# Antibody variants against an ABM domain-containing protein

A methionine on a helix of the target, an ABM domain-containing protein, marked the site covered by this antibody Fv. Every structure and every binding outcome below came from computation, and none was measured.

Target sequence: MPFVQVVEYQTDRPDEVRRLSEEWTRDHPSPGPARVTLAEDRDKPGHFVMVAEFDSYEQAMAHSGRPETGAYAEQVRRLASGEPRYVNLEVAHQLA

Starting design: VH: QITLKESGPTLVKPTQTLTLTCTFSGFSLRNIGLFVSWIRQPPGKALEWLASILINDAKLYNPSLKSRLTVTKDTSKNQVVLTMTNMDPVDTATYYCARMWGLGFDYWGQGTLVTVSS VL: DIQMTQSPSSLSTSVGDRVTITCRASQDINDWLAWYQQKPGKAPKLLIYDASTLQSGVASRFSGSGSGTDFTFTISSLQPEDVATYFCQQALVVSSTFGQGTKLEIK

The two are predicted to dock like this:
């Protein structure tokens, strides 16, 4: 997996974040990344981390440019208590 | 209202570095899924995409020109800057900045003609 | 690199005629294709995205169709103000590529 994007944010409405993710997955069964993991920090309630895995940087950027991706990201931003943090990672090493 | 405007020199000598600034309003690079892109058009020829930049400072460059291009942003000024090194007369073109949404270009600046000549 | 090939390179026809322009992609781009109008000395204007979806504010005489590699742009009844160059753009990847354009003139 050559590229990983991490998005992290805090929310006062964690149940709405989970519902949004479930609805988006149902309405968009092919999300574009090879894998998406949405997780809540065990030690910091309401802090979410999304890890999206892509085959390439170019594929990730094309995915970022799709209207449905932007609409989902905007809904997340509205639920977040501040600006979500984006971390763009080129995979240096990966163990199975 | 969404607007973009290109500014910079209109005449550049061969080997010099071109610096162009795109100033935009009515949207923010803080919006997910938006790119600001640079595209050029030599007189009478097809459009050629040069570079794009996204909110998270992600950048993409035309592979044939990548060694000559740098794109940066200043979010506080709503500006994107293109730098292109080692200019040549074949680089004479109208240079546009445009907003990329859905990987199409829905808003364009008026363009600026850059002539490269001795 | 995704090559976009347009046909014809130029076209001259009469007001009220149906105009058809084609665009072929060098690989499957699904329906991720845009069409633009460019008048002399002006920036391009987006007319159609996703092969067939009309951009807001664009006249209904413009339409597009196709998927995969073969795409068609149509003006149902040519108007004097439609004199321009038209070109396609693949929107599959950020590294955008454009057709060479079709210059449309009125006889």
């Amino acid at each position: 997996m050559p590229f990983v994007q991490v998005v992290e944010y805090q929310t006062d409405r964690p149940d709405e974040v989970r519902r949004l993710s479930e609805e988006w997955t149902r309405d968009h069964p092919s999300p574009g990344p090879a894998r998406v993991t949405l997780a809540e920090d065990r030690d910091k309630p309401g802090h979410f981390v999304m890890v999206a895995e892509f085959d390439s940087y170019e594929q990730a950027m094309a995915h970022s440019g799709r209207p449905e991706t932007g609409a989902y990201a905007e809904q997340v931003r509205r639920l977040a208590s501040g600006e979500p943090r984006y971390v763009n990672l080129e995979v240096a090493h990966q163990l199975a | 209202q969404i607007t973009l405007k290109e500014s910079g020199p209109t005449l550049v000598k061969p080997t010099q570095t071109l610096t162009l600034t795109c100033t935009f309003s009515g949207f923010s690079l803080r919006n997910i899924g938006l790119f600001v892109s640079w595209i050029r058009q030599p007189p009478g020829k097809a459009l050629e995409w040069l570079a794009s930049i996204l909110i998270n400072d992600a950048k993409l460059y035309n592979p044939s020109l990548k060694s000559r291009l740098t794109v940066t942003k200043d979010t506080s000024k709503n500006q994107v800057v293109l730098t292109m090194t080692n200019m040549d007369p074949v680089d004479t073109a109208t240079y546009y900045c445009a907003r990329m949404w859905g990987l199409g270009f829905d808003y364009w600046g008026q363009g600026t003609l850059v002539t490269v000549s001795s | 690199d995704i090559q976009m090939t347009q046909s014809p390179s130029s076209l001259s026809t009469s007001v009220g005629d149906r105009v058809t322009i084609t665009c072929r992609a060098s690989q499957d781009i699904n329906d991720w294709l845009a069409w633009y109008q460019q008048k002399p000395g002006k920036a391009p204007k987006l007319l159609i995205y996703d092969a067939s979806t009309l951009q807001s504010g664009v006249a209904s005489r413009f339409s597009g169709s196709g998927s995969g590699t073969d795409f068609t742009f149509t003006i149902s009844s040519l108007q004097p103000e439609d004199v321009a160059t038209y070109f396609c753009q693949q929107a599959l990847v950020v590294s955008s590529t454009f057709g060479q354009g079709t210059k449309l003139e009125i006889k």

Heavy- and light-chain residues carry the prefixes H: and L:, and unprefixed residues belong to the target. Numbering is sequential along each chain and follows no antibody scheme.

In the starting model, the first running best, H:Phe35, H:Ala58, H:Leu60 and L:Val94 surrounded Met61. CDR-H3 lay along the stretch from Ala62 to Pro67, the light chain met Arg66, and H:Ile32 and H:Asn56 reached Tyr86.

1. In silico, H:Asn56Asp lowered predicted affinity for the target. The CDR-H2 asparagine had rested on Tyr86 and hydrogen-bonded to Asn88, both strand residues, while the mutant could not be placed reliably. Aspartate has a similar shape but is charged and lacks the amide's hydrogen-bond donor, and either difference may have mattered.

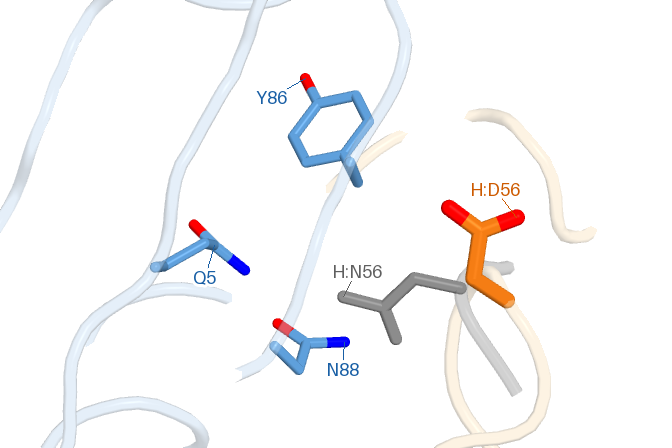
H:Asn56Asp is laid onto the earlier pose near Gln5, Tyr86 and Asn88, with the old side chain gray, the new one orange and target residues blue. Dashes in these pictures mark polar contacts in a single prediction; the text counts only contacts that most of the models share.

2. The H:Gly102Tyr mutant was expected to bind less tightly than the running best. This CDR-H3 glycine had formed a backbone-to-backbone hydrogen bond with Gly65. No dependable pose emerged with tyrosine, whose ring was probably too bulky for such a close approach of the two main chains.

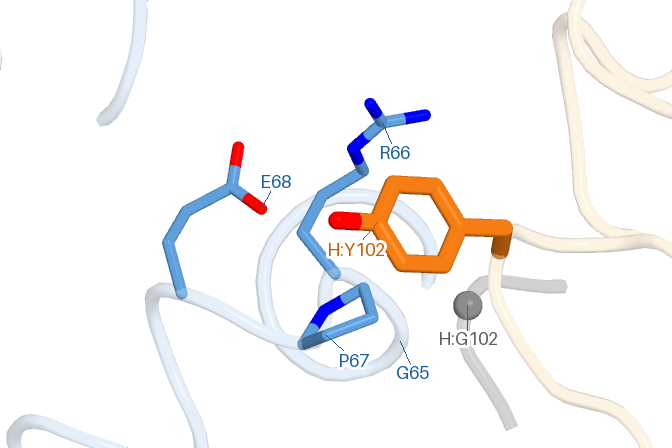
H:Gly102Tyr is shown with Gly65, Arg66, Pro67 and Glu68.

3. Once L:Trp32Asp was made, the binder was predicted to grip more loosely than the running best. The CDR-L1 tryptophan had lain against Arg66, and the mutant's placement was uncertain. Although aspartate could in principle pair with arginine, its charge apparently did not make up for the loss of a broad aromatic face.

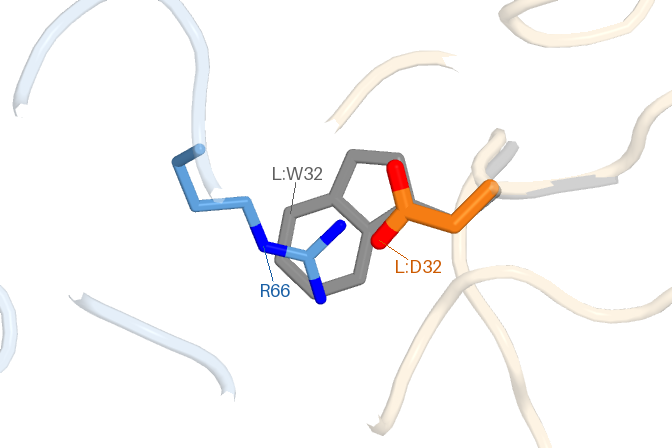
L:Trp32Asp is laid onto the earlier pose beside Arg66.

4. As a variant of the running best, H:Gly33Thr with L:Val94Lys was a weaker predicted binder. The CDR-H1 glycine had grazed Ser64 and Gly65, and the CDR-L3 valine had contacted Met61. The new contacts were unresolved. Crowding by threonine or a charge beside the methionine could have been responsible, but neither change was tested alone.

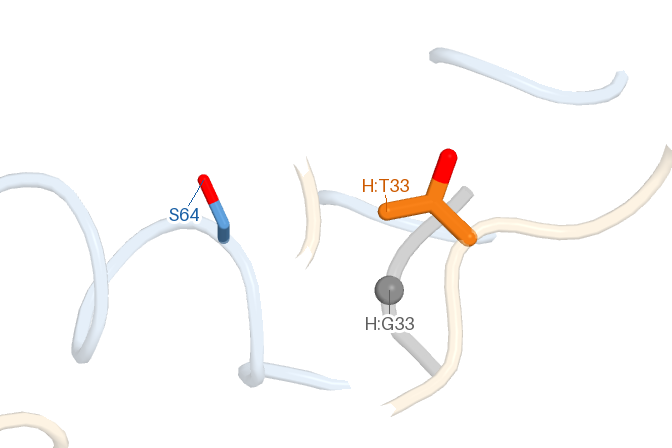
H:Gly33Thr is laid onto the earlier pose beside Ser64.

5. The H:Ala58Asp form gripped the target less tightly in the prediction. Alanine in CDR-H2 had nestled against the helix residues Tyr57 and Met61. The mutant gave no trustworthy pose, plausibly because a carboxylate is costly to strip of water against such a nonpolar patch.

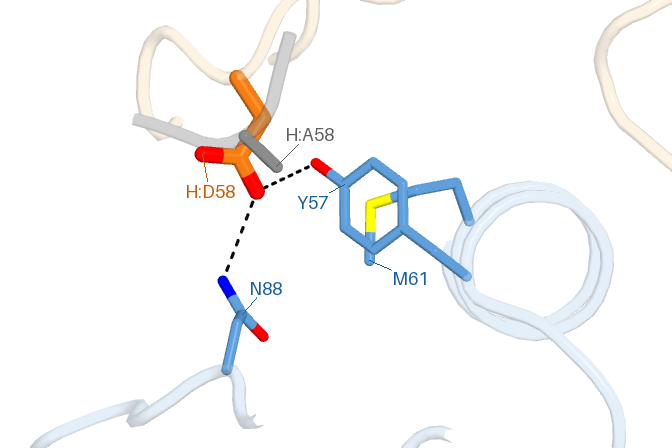
H:Ala58Asp is shown with Tyr57, Met61 and Asn88.

6. Computed binding strength for L:Trp32Gly was lower than for the running best. Glycine removed the ring that had leaned on Arg66, and the binding geometry became unclear. Together with the aspartate mutant, this suggested that losing the aromatic surface was costly even with no added charge.

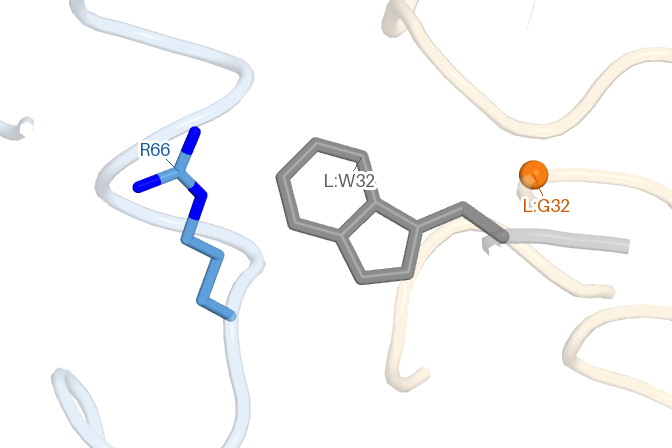
L:Trp32Gly is shown beside Arg66.

7. In silico, H:Leu103Tyr left predicted affinity about the same. The CDR-H3 leucine had contacted Ala62, Gly65 and Arg66, whereas tyrosine lay on Arg66 and Pro67 and hydrogen-bonded to Glu68. CDR-L1 gained contacts with the target's Ser30 and Pro31, but H:Ala58 left Met61, and the backbones of L:Ala91 and L:Leu92 lost their hydrogen bonds to Arg66. Gains and losses seemed to cancel, and leucine stayed.

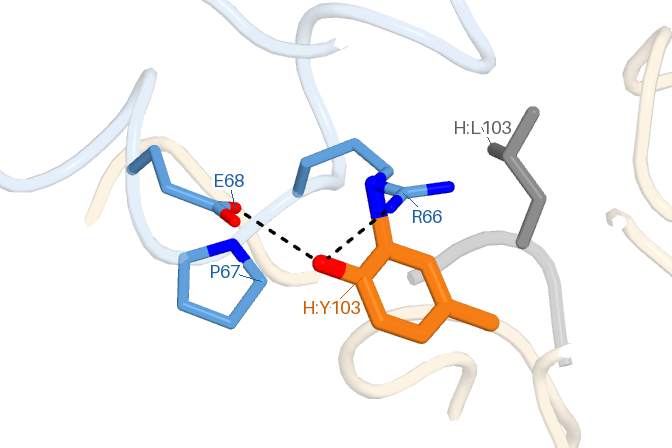
H:Leu103Tyr is shown with Arg66, Pro67 and Glu68, the old binder laid onto the new pose.

8. The H:Asn31Glu mutant was expected to bind about as well as the running best. The CDR-H1 asparagine had only brushed Arg77, and glutamate made no lasting target contact. An opposite charge nearby was not enough to produce a salt bridge, and the change was not kept.

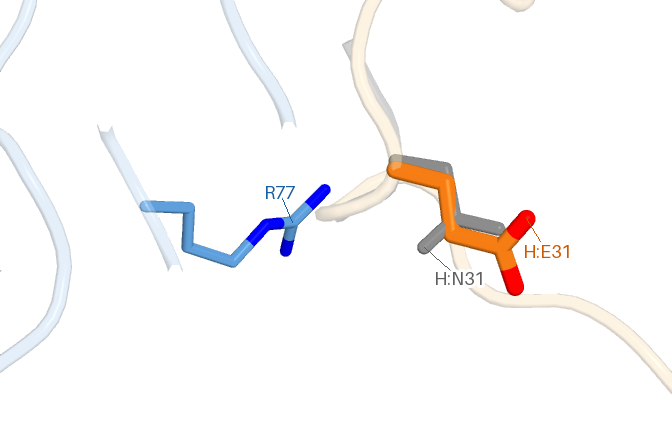
H:Asn31Glu is shown beside Arg77.

9. Once H:Gly102Ala was made, the binder was predicted to grip more tightly than the running best. Alanine kept the backbone bond to Gly65 and added contact with Pro67, suggesting that its methyl group filled a small gap. H:Phe35 reached Gly65, and Arg66 gained a salt bridge with L:Asp50 while losing its contacts with H:Leu103, L:Ala91 and L:Leu92. This mutant became the running best.

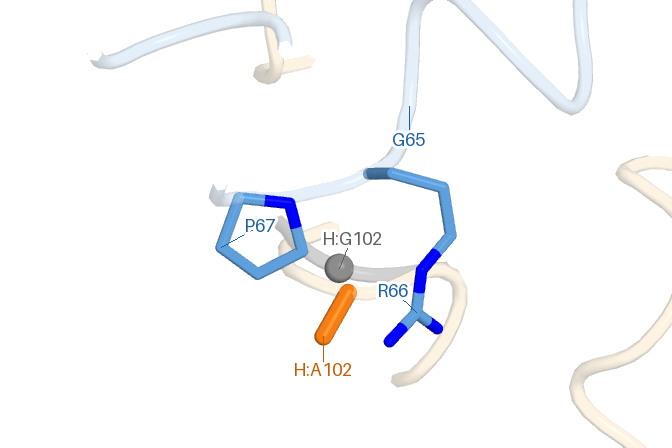
H:Gly102Ala is shown with Gly65, Arg66 and Pro67.

10. Computed binding strength for H:Leu60Val with L:Asp50Ile was far lower than for the running best. The CDR-H2 leucine had spanned Tyr57, Glu58 and Met61, and the CDR-L2 aspartate had paired with Arg66. No reliable pose was found. Valine has a shorter reach and isoleucine cannot form a salt bridge, so either change or both may have caused the drop.

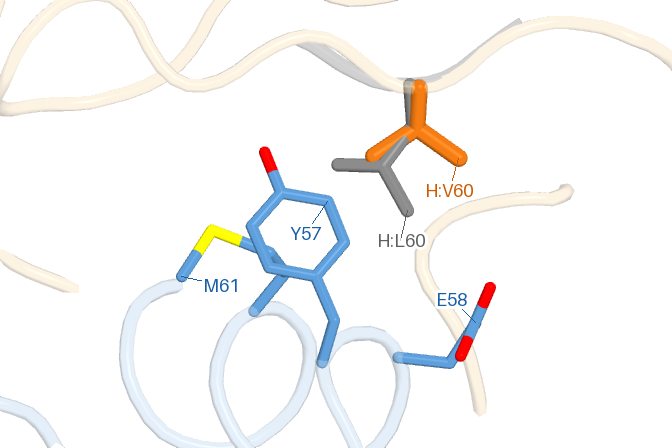
H:Leu60Val is laid onto the earlier pose near Tyr57, Glu58 and Met61.

11. In silico, H:Ile32Met with H:Ala102Met sharply lowered predicted affinity. The CDR-H1 isoleucine had sat against Ala73 and Tyr86, and the alanine had engaged Gly65 and Pro67. The mutant's contacts were uncertain. Overcrowding at H:102 would fit the earlier tyrosine result, although the isoleucine replacement could also have contributed.

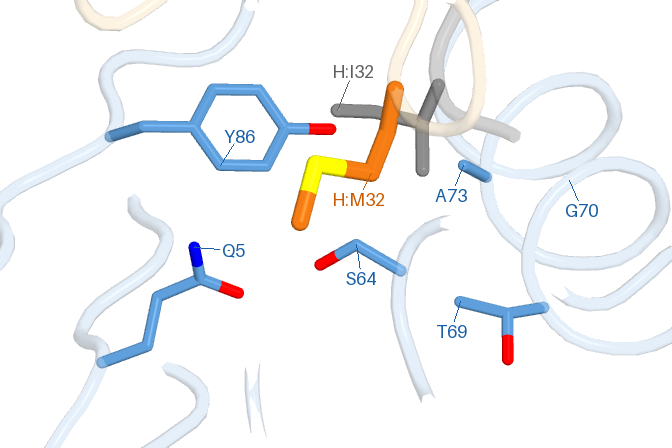
H:Ile32Met is shown with Gln5, Ser64, Thr69, Gly70, Ala73 and Tyr86.

12. As a variant of the running best, L:Trp32Tyr was a stronger predicted binder, and it was carried forward. Tyrosine lay against Arg66 as tryptophan had. The L:Leu92 backbone regained its hydrogen bond to Arg66, while the L:Asp50 salt bridge and the contact of H:Phe35 with Gly65 disappeared. The smaller ring may have preserved an aromatic face while letting the arginine settle toward CDR-L3.

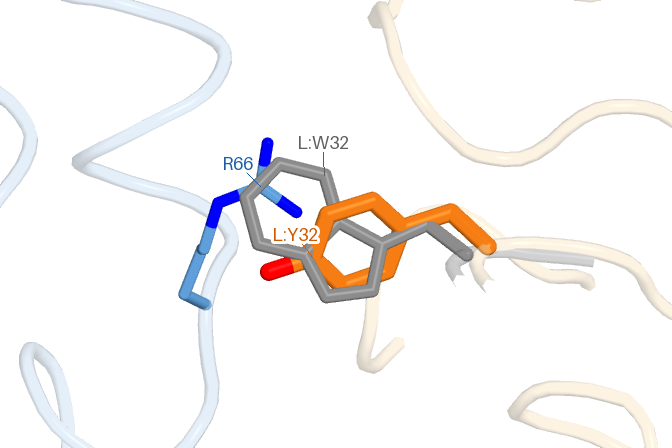
L:Trp32Tyr is shown beside Arg66.

13. The H:Phe35Asn form gripped the target far less tightly in the prediction. The CDR-H1 phenylalanine had pressed on Met61, and the mutant could not be positioned with confidence. Aromatic rings pair well with methionine's polarizable sulfur, and a small polar amide was probably a poor substitute.

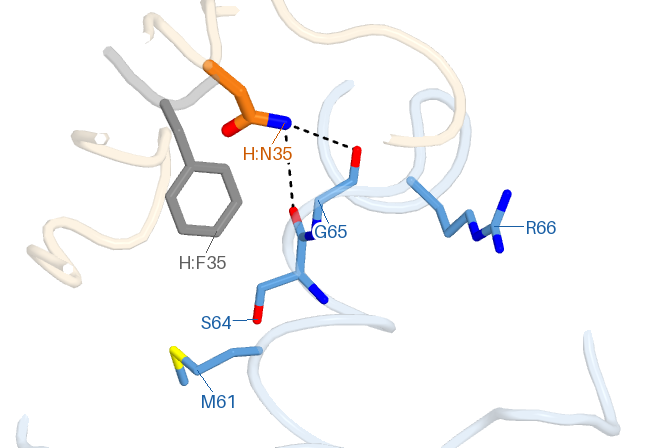
H:Phe35Asn is shown with Met61, Ser64, Gly65 and Arg66.

14. Computed binding strength for H:Ile55Phe was higher than for the running best, and the change was kept. The CDR-H2 isoleucine had made no consistent contact, whereas phenylalanine reached Tyr86, probably benefiting from ring-to-ring packing. H:Ile32 shifted from Tyr86 to Arg77, the H:Arg30 backbone bonded to Arg77, and L:Val93 met Glu58. H:Gly33 lost a backbone bond with Ser64, and H:Ala58 left Tyr57.

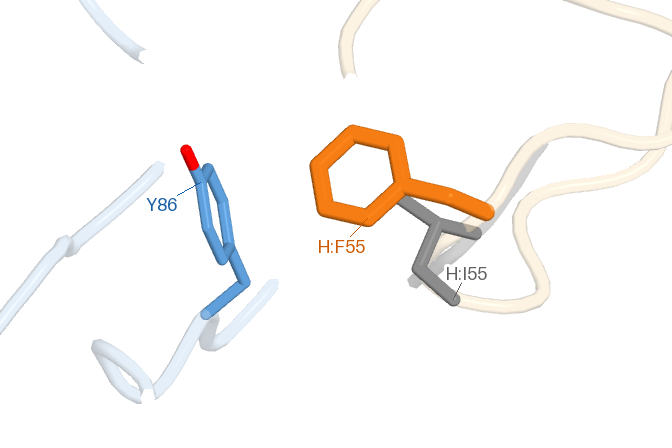
H:Ile55Phe is shown beside Tyr86.

15. In silico, H:Ala102Gly greatly lowered predicted affinity. Alanine had bonded to Gly65 through its backbone and touched Pro67, and the return to glycine left no convincing pose. The methyl group apparently still mattered in the updated interface, through packing or by restraining the loop.

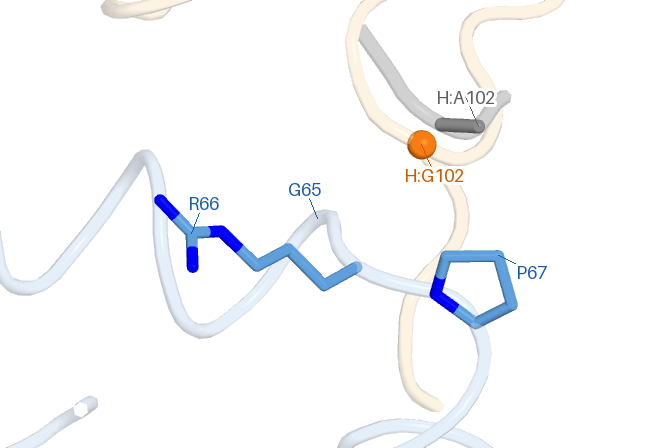
H:Ala102Gly is shown with Gly65, Arg66 and Pro67.

16. The mutant combining H:Arg30Tyr and L:Ala91Leu was expected to bind far less tightly than the running best. The original residues, in CDR-H1 and CDR-L3, had made backbone hydrogen bonds to Arg77 and Arg66 respectively. The new arrangement was uncertain, and those contacts alone did not explain the drop. Either new side chain might have displaced its backbone.

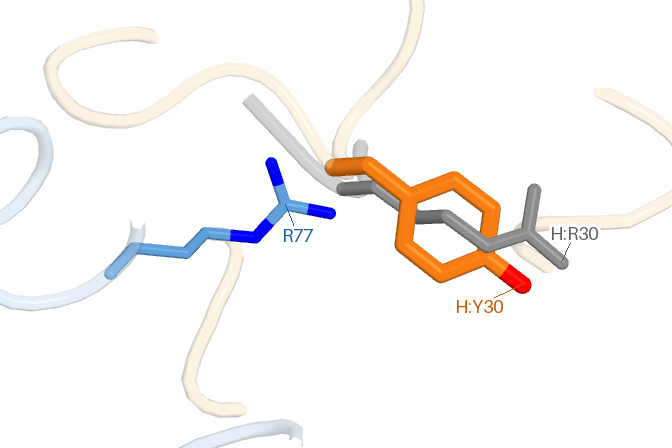
H:Arg30Tyr is shown beside Arg77.

17. Once H:Phe35Leu was made, the binder was predicted to grip far more loosely than the running best. Where the ring had packed against Met61, leucine only skimmed Met61 and Gly65. Contacts shifted around Ser64 and Tyr86, H:Ile32 left Arg77, and L:Val93 left Glu58. With the asparagine result, this suggested that the position needed the ring's size or aromatic character as well as hydrophobicity.

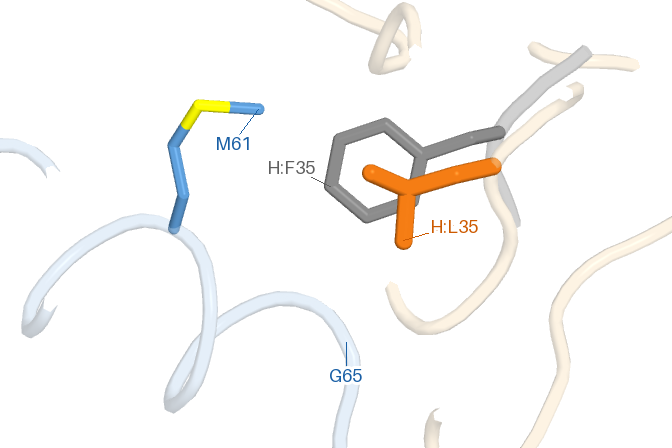
H:Phe35Leu is shown with Met61 and Gly65.

18. As a variant of the running best, H:Leu54Asn with H:Gly104Ala was a stronger predicted binder, and both changes were kept. At H:54 in CDR-H2, either residue only grazed Met61 and Ser64, while H:104 in CDR-H3 had no stable target contact before or after. L:Tyr32 gained a hydrogen bond to the backbone of the target's Ser30. Direct contacts at the changed positions did not explain the gain, and neither change could be credited alone.

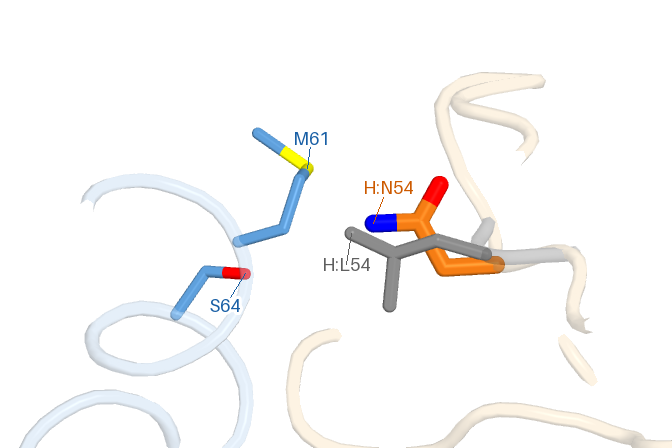
H:Leu54Asn is shown with Met61 and Ser64.

The best design overall carried H:Leu54Asn, H:Ile55Phe, H:Gly102Ala, H:Gly104Ala and L:Trp32Tyr. It was predicted to bind far better than the start, and its interface was modelled with confidence.

Final design: VH: QITLKESGPTLVKPTQTLTLTCTFSGFSLRNIGLFVSWIRQPPGKALEWLASINFNDAKLYNPSLKSRLTVTKDTSKNQVVLTMTNMDPVDTATYYCARMWALAFDYWGQGTLVTVSS VL: DIQMTQSPSSLSTSVGDRVTITCRASQDINDYLAWYQQKPGKAPKLLIYDASTLQSGVASRFSGSGSGTDFTFTISSLQPEDVATYFCQQALVVSSTFGQGTKLEIK

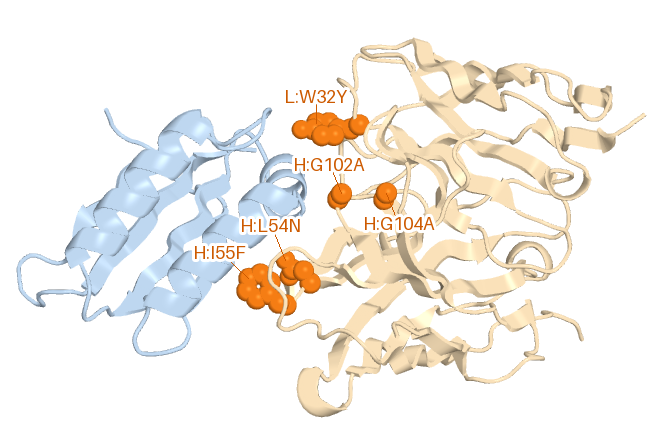
The final complex is shown with the target pale blue, the binder pale orange and the side chains that differ from the start as orange spheres.

The predictions favored a nonpolar surround for Met61, with an aromatic ring at H:35 supported by H:Ala58, H:Leu60 and L:Val94. Along Gly65 to Pro67, they preferred alanine to glycine or tyrosine at H:102, next to H:Trp101, and accepted leucine or tyrosine at H:103. Arg66 was best served by tyrosine at L:32, alongside backbone hydrogen bonds from L:Ala91 and L:Leu92. At Tyr86, they favored phenylalanine at H:55 and a neutral amide at H:56. H:Asn54 and H:Ala104 were supported only as a pair.

The predictions argued against aspartate at H:56 or H:58, a bulky ring at H:102, and removal of the rings at H:35 or L:32. Evidence against shortening H:Leu60, charging L:94 or enlarging L:Ala91 was less certain, because each came with a second change.